# An antibody Fv against a mycobacterial STAS domain

A leucine at the end of a helix marks this site, where it and a neighboring valine offer a hydrophobic patch to the binder. The target is a STAS domain-containing protein from Mycobacteriaceae, and the binder is an antibody Fv. All structures and binding outcomes here are computed, not measured.

Target: MSQNRPDEGDGDDVETSDPPEGWYVEHYSVGHLVVVAVNGEVDALTAPRLTTAIREARAAAPEAGLIVDLPRVEFLASAGVTALLATRNQVPPSTPFGVVAGGSARRSMSVLGLDSVIALYRTVDEALTDTADG

Starting binder: VH: EVQLVESGGGLVQPGGSLRLSCAASGFDVEDYFIHWVRQAPGKGLEWVARIIGQFGLTRYADSVKGRFTISADTSKNTAYLQMNSLRAEDTAVYYCSRSHWEIFGGFDVWGQGTLVTVSS VL: DIQMTQSPSSLSASVGDRVTITCRASQDIDDEVAWYQQKPGKAPKLLIYSASTLQSGVPSRFSGSRSGTDFTLTISSLQPEDFATYYCQQDYGPYFTFGQGTKVEIK

Binder residues carry H: or L: for the heavy or light chain, and target residues have no prefix. Numbering is sequential along each chain, not an antibody scheme.

At the start, H:F33, H:I52, H:F55, H:L57 and H:W101 surround that leucine, L112, while the light chain meets R107. Each variant is built on, and compared with, the best design so far, called the incumbent.

## CDR-L1 and its neighbors

Does H:F104L/L:D30E undermine what the incumbent already does well against the target?

Result: No, it is predicted to keep pace, and the starting design stays. In CDR-H3, H:104 makes no consistent target contact as phenylalanine or leucine. In CDR-L1, L:D30 has none either, whereas the longer glutamate reaches R107 and forms a salt bridge. The pair shows no net benefit, perhaps because an exposed salt bridge competes with water.

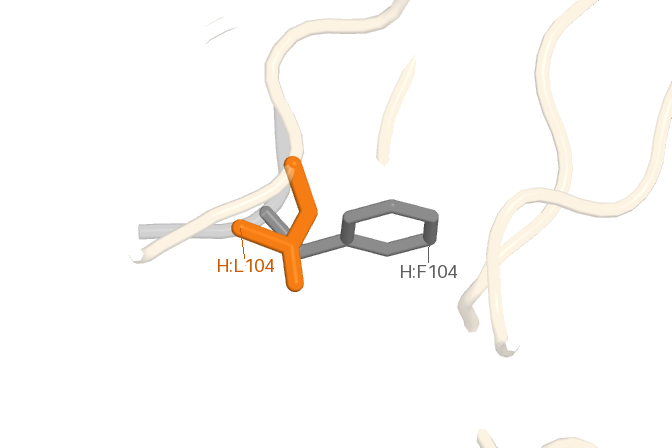
Close-up of H:F104L, with no target residue near enough to draw; in close-ups the old side chain is gray, the new one orange and target residues blue. Only one of the repeated predictions is pictured each time, with dashes for its possible hydrogen bonds; the text goes by what most predictions agree on, which may be fewer bonds.

With L:E32W/L:F96I, is binding to the target tightened or loosened?

Result: Loosened, going by the prediction, so both mutations are dropped. L:E32 trades its salt bridge with R107 for a tryptophan lying against that arginine, and L:96 in CDR-L3 loses its faint contact with V111. H:W101 gains V81, but the hydrogen bonds from H:R50 to the L112 backbone and from the L:Y92 backbone to R107 disappear. Losing the charge pair is a plausible cause, though neither mutation is tested alone.

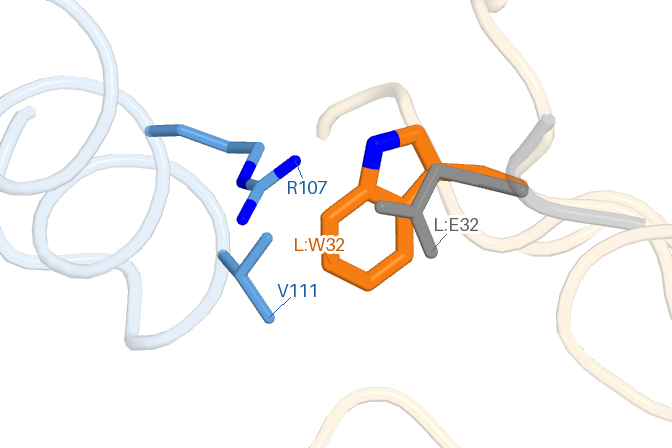
L:E32W with target R107 and V111, the old binder laid onto the new pose.

If we make L:D30E alone, do we lose affinity?

Result: No, predicted affinity is kept, and the incumbent is unchanged. This time the glutamate only grazes R107. The earlier salt bridge therefore looks undependable, and lengthening this acid appears to add little.

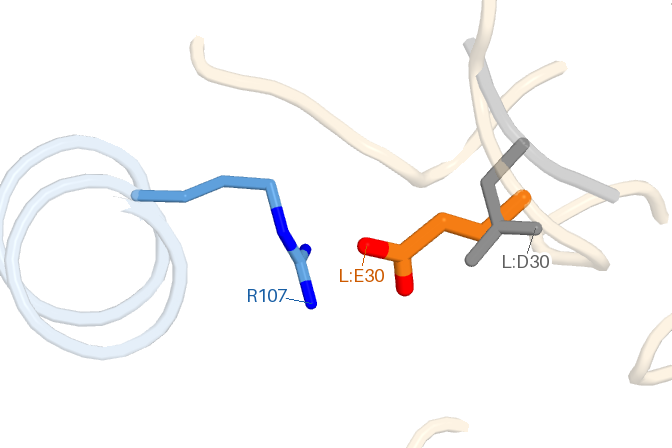
L:D30E beside target R107.

## The heavy chain around V111 and L112

True or false: compared with the incumbent, H:F33L/H:S99F changes binding very little.

Result: False; predicted binding improves, and this variant becomes the incumbent. In CDR-H1, H:F33 rests against V111 and L112, which the smaller leucine only brushes. In CDR-H3, H:S99 has no lasting contact, but phenylalanine there reaches V111.

Nearby, H:W101 gains V81 and a backbone hydrogen bond to S108. H:R59 moves its hydrogen bond from the backbone of S110 to that of G113, and H:L57 lets go of G113 and L114. Relocating an aromatic ring may cover V111 better and help seat CDR-H3, but the credit belongs to the pair.

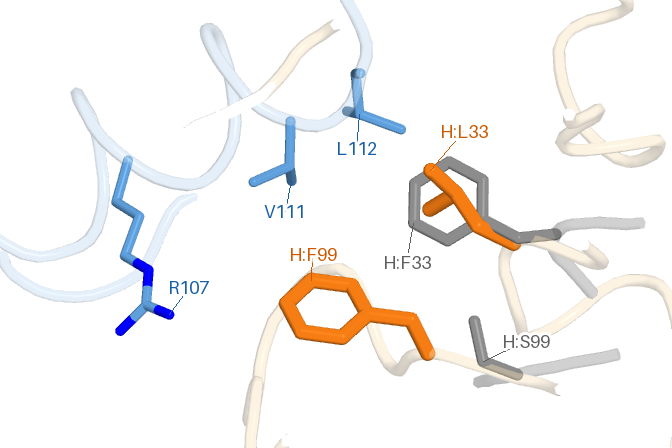
H:F33L/H:S99F with target R107, V111 and L112.

After H:I52V, does the binder bind the target more or less avidly?

Result: Apparently neither; modelled binding looks unchanged, and isoleucine stays. Valine, one carbon smaller, still meets L112 from CDR-H2. Packing of H:R50 against L112 and of H:W101 against S108 lapses at no evident cost. Either branched hydrophobic side chain seems adequate here.

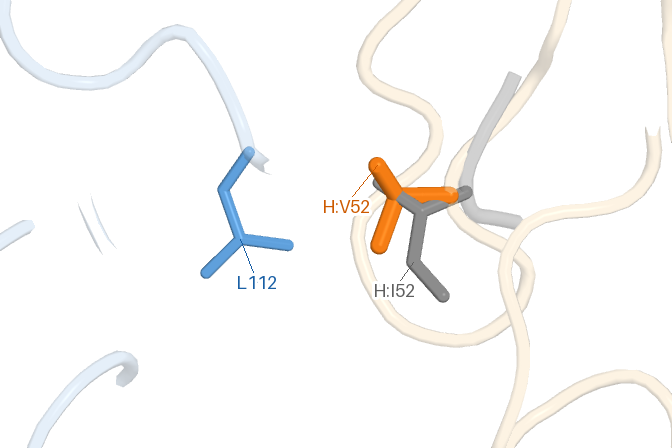
H:I52V beside target L112.

Will the target be bound less tightly after H:F55Y?

Result: Yes, far less tightly in the prediction, and the mutation is rejected. H:F55 in CDR-H2 lies across S78, V81, L85 and L112. Tyrosine keeps V81 and L85 and hydrogen-bonds to the S78 backbone, but loses L112.

The same H:R50 and H:W101 contacts lapse as with H:I52V, so they are unlikely to explain the drop. More probably, accommodating a hydroxyl in this greasy patch draws the ring off L112, a cost the new hydrogen bond does not repay.

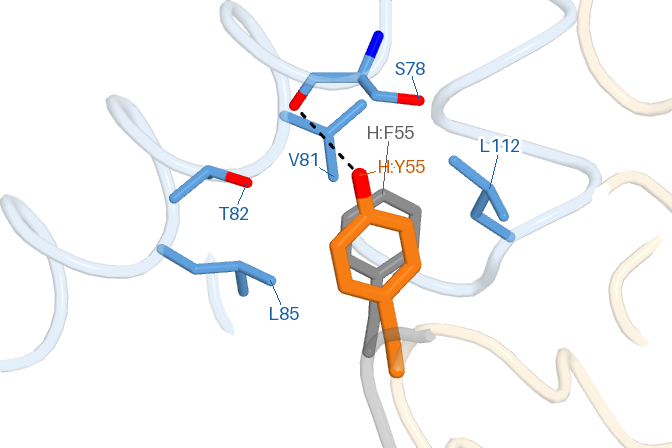
H:F55Y among target S78, V81, T82, L85 and L112.

## The CDR3 loops

Does L:Y92H/L:P94A undermine the incumbent's hold on the target?

Result: No, it is predicted to build on it, and both CDR-L3 mutations are carried forward. In the incumbent, L:Y92 leans on R106 and makes a backbone hydrogen bond to S110, whereas histidine merely skims S110 and V111. L:94 lightly touches S110, V111 and G113 as either proline or alanine. Elsewhere, H:L33 settles against V111 and H:R50 loses packing with L112. These contacts do not readily explain the gain.

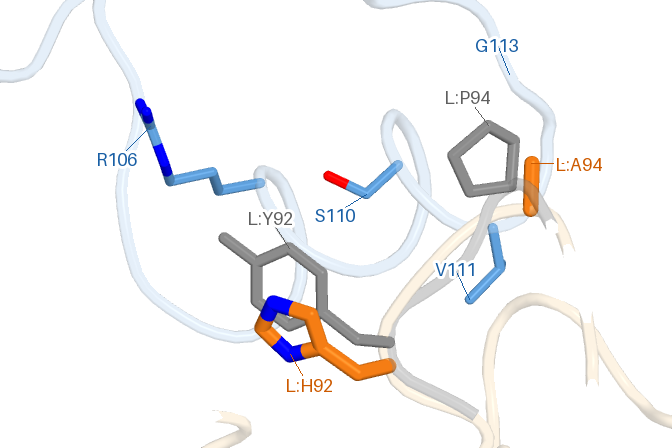
L:Y92H/L:P94A with target R106, S110, V111 and G113.

Does H:F99Y/H:W101V tighten or loosen binding?

Result: It loosens modelled binding greatly, and the incumbent stands. Tyrosine at H:99 still meets V111. H:W101 spans S78, V81, S108 and L112, but valine retains only S108 and L112 and lacks the backbone hydrogen bond to S108. H:L57 also slips off L112. Valine is probably too small to bridge these helices, although the added hydroxyl at H:99 may share the blame.

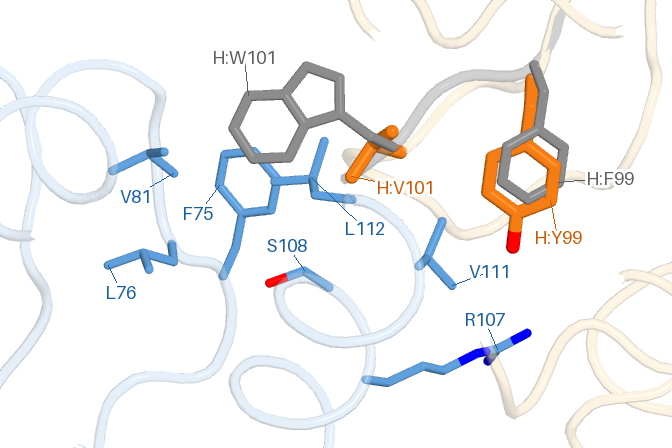
H:F99Y/H:W101V with target F75, L76, V81, R107, S108, V111 and L112.

If we make H:E102Q, do we lose affinity?

Result: No, we are predicted to gain it, and this variant is the new incumbent. The glutamate hovers at the edge of F75, L76, A77, S78 and S108. Glutamine sits against F75 and hydrogen-bonds to the L76 backbone. None of these target residues is positively charged, so a neutral amide, which can donate a hydrogen bond and sheds water more easily, plausibly fits better than a carboxylate.

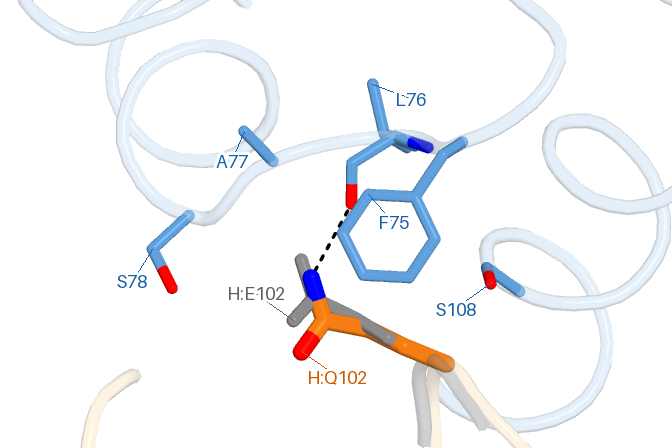
H:E102Q with target F75, L76, A77, S78 and S108.

## The flanks of the hydrophobic patch

True or false: H:L57D/L:H92K makes little difference to binding.

Result: False; predicted binding deteriorates, and neither mutation is kept. H:L57 in CDR-H2 rests on L112, which aspartate scarcely reaches. Lysine at L:92 is as marginal to S110 and V111 as histidine. H:L33 also loses its packing with V111, and H:F55 with L112. A charge beside the hydrophobic patch is the likelier culprit, but the mutations are not separated.

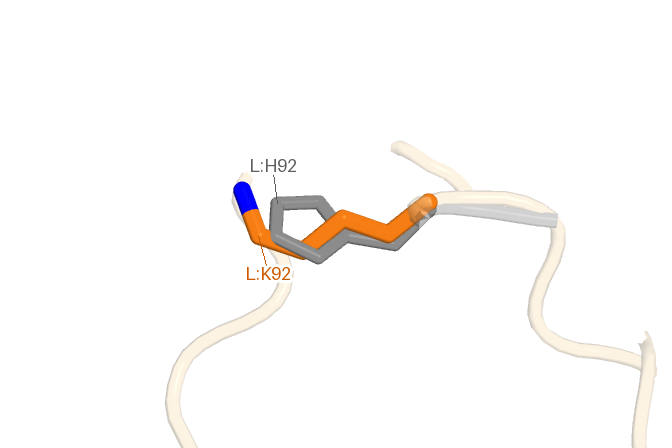
Close-up of L:H92K, with no target residue near enough to draw.

Is the target bound more or less avidly after H:R59K?

Result: Apparently neither, as computed binding is about the same; arginine stays. H:R59, in CDR-H2, lies against G113 and hydrogen-bonds to its backbone and to S116. Lysine only brushes both residues. These peripheral bonds seem worth little, perhaps because water can replace them.

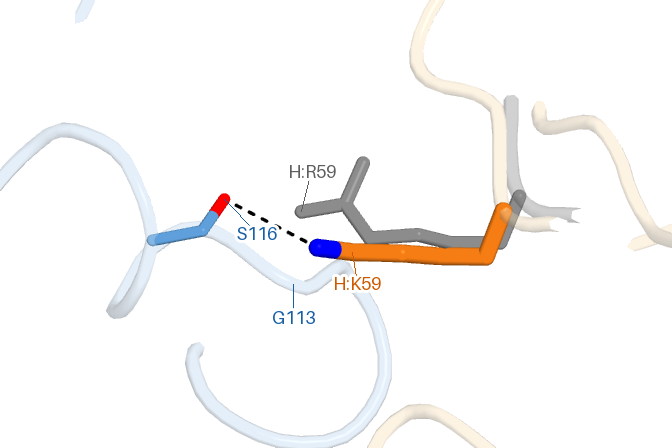
H:R59K beside target G113 and S116.

Will H:F104L on its own leave the target less tightly bound?

Result: Yes, predicted binding weakens, so phenylalanine remains. In this incumbent, H:F104 lies along S104, R107 and S108. Leucine keeps S104 and R107 but exchanges S108 for V111, and a flat ring may simply cover this helix face better. The same mutation was part of a neutral variant when H:104 had no steady contact, which suggests that its cost depends on how the loop sits.

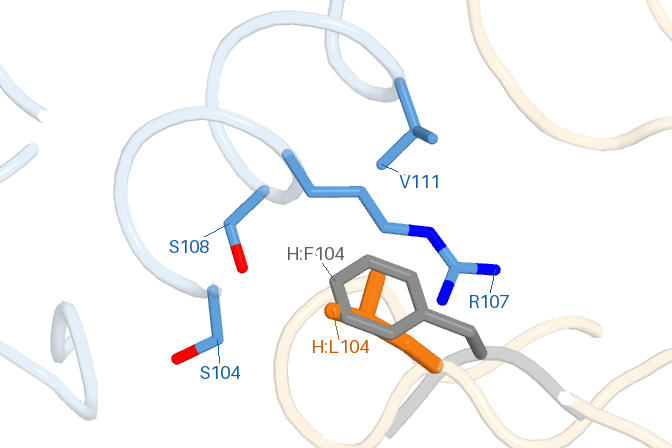
H:F104L with target S104, R107, S108 and V111.

## The side chains encircling L112

Does H:R50V/H:W101Y undermine what the incumbent does well?

Result: No, it is expected to keep pace, though it does not replace the incumbent. H:R50, in CDR-H2, touches L112 and hydrogen-bonds to the V111 and L112 backbone, and valine gives all of this up. Tyrosine at H:101 keeps L112 and the backbone hydrogen bond to S108, but loses packing with S78, V81 and S108.

H:L57 gains L85 and L114, possibly offsetting those losses along with the lapsed H:L33 packing with V111 and H:Q54 hydrogen bond to S78. Set beside the valine variant at H:101, this hints that an aromatic ring matters there, although the partner mutations differ.

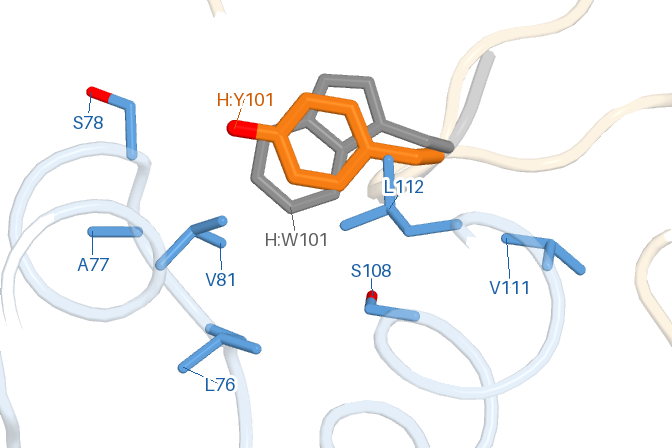
H:W101Y with target L76, A77, S78, V81, S108, V111 and L112.

With H:L33G, is binding tightened or loosened?

Result: Seemingly neither, according to the model, and leucine is retained. Glycine abandons the contact with V111. L:F96 also comes off V111 and H:R59 stops packing against G113, while H:F104 gains V111. With H:F99 and H:F104 covering that valine, a side chain at H:33 appears dispensable.

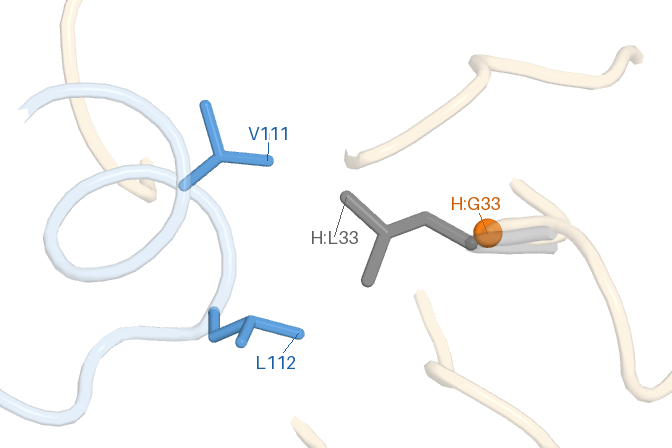
H:L33G beside target V111 and L112.

If we make H:I52R/H:L57T, do we lose affinity?

Result: Yes, predicted affinity falls sharply, and the incumbent stays. Arginine at H:52 keeps contact with L112 and adds a hydrogen bond to S78. Threonine at H:57 trades packing against L112 for a hydrogen bond to its backbone. H:W101 gains L76 and A77, but H:Q102 comes away from F75 and H:F104 from S104. Polar groups around L112 probably cost more than their hydrogen bonds return, though neither mutation can be blamed alone.

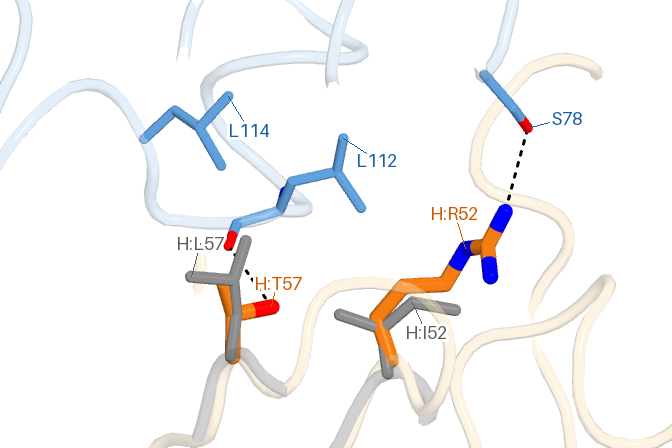
H:I52R/H:L57T with target S78, L112 and L114.

## The whole interface

The best design overall is H:F33L/H:S99F/H:E102Q/L:Y92H/L:P94A. It is predicted to bind far better than the start, with a confidently modelled interface.

Final binder: VH: EVQLVESGGGLVQPGGSLRLSCAASGFDVEDYLIHWVRQAPGKGLEWVARIIGQFGLTRYADSVKGRFTISADTSKNTAYLQMNSLRAEDTAVYYCSRFHWQIFGGFDVWGQGTLVTVSS VL: DIQMTQSPSSLSASVGDRVTITCRASQDIDDEVAWYQQKPGKAPKLLIYSASTLQSGVPSRFSGSRSGTDFTLTISSLQPEDFATYYCQQDHGAYFTFGQGTKVEIK

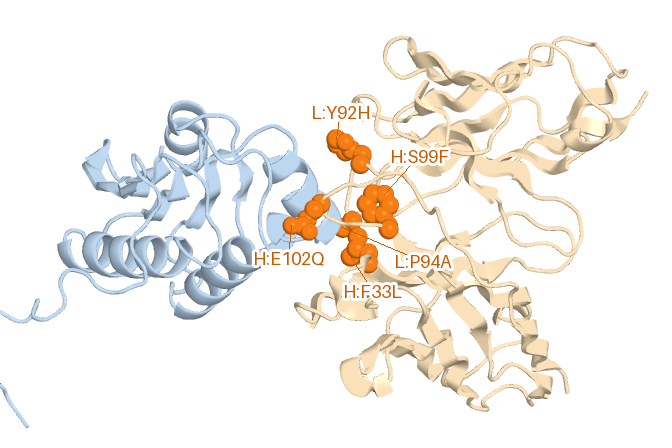
The final complex, with the target pale blue, the binder pale orange and side chains that differ from the start as orange spheres.

## What this target wants

The predictions favor hydrophobic cover over V81, L85, V111 and L112. That means phenylalanine at H:55, isoleucine or valine at H:52 and, on evidence from paired mutations, leucine at H:57, phenylalanine at H:99 and a large aromatic at H:101.

Around this core, they favor neutral glutamine at H:102 for F75 and the L76 backbone, and phenylalanine at H:104 along the helix bearing R107. That arginine forms salt bridges with L:E32 and L:D91, which seem worth preserving. Histidine at L:92 and alanine at L:94 are favored together, for unclear reasons. L:30, H:33 and H:59 tolerate the changes tried, as does H:50 within a pair.

The predictions argue against a hydroxyl on H:55, shrinking H:101 to valine, and charged or polar side chains at H:52 and H:57. On this surface, a new hydrogen bond appears to be a poor trade for hydrophobic contact with L112.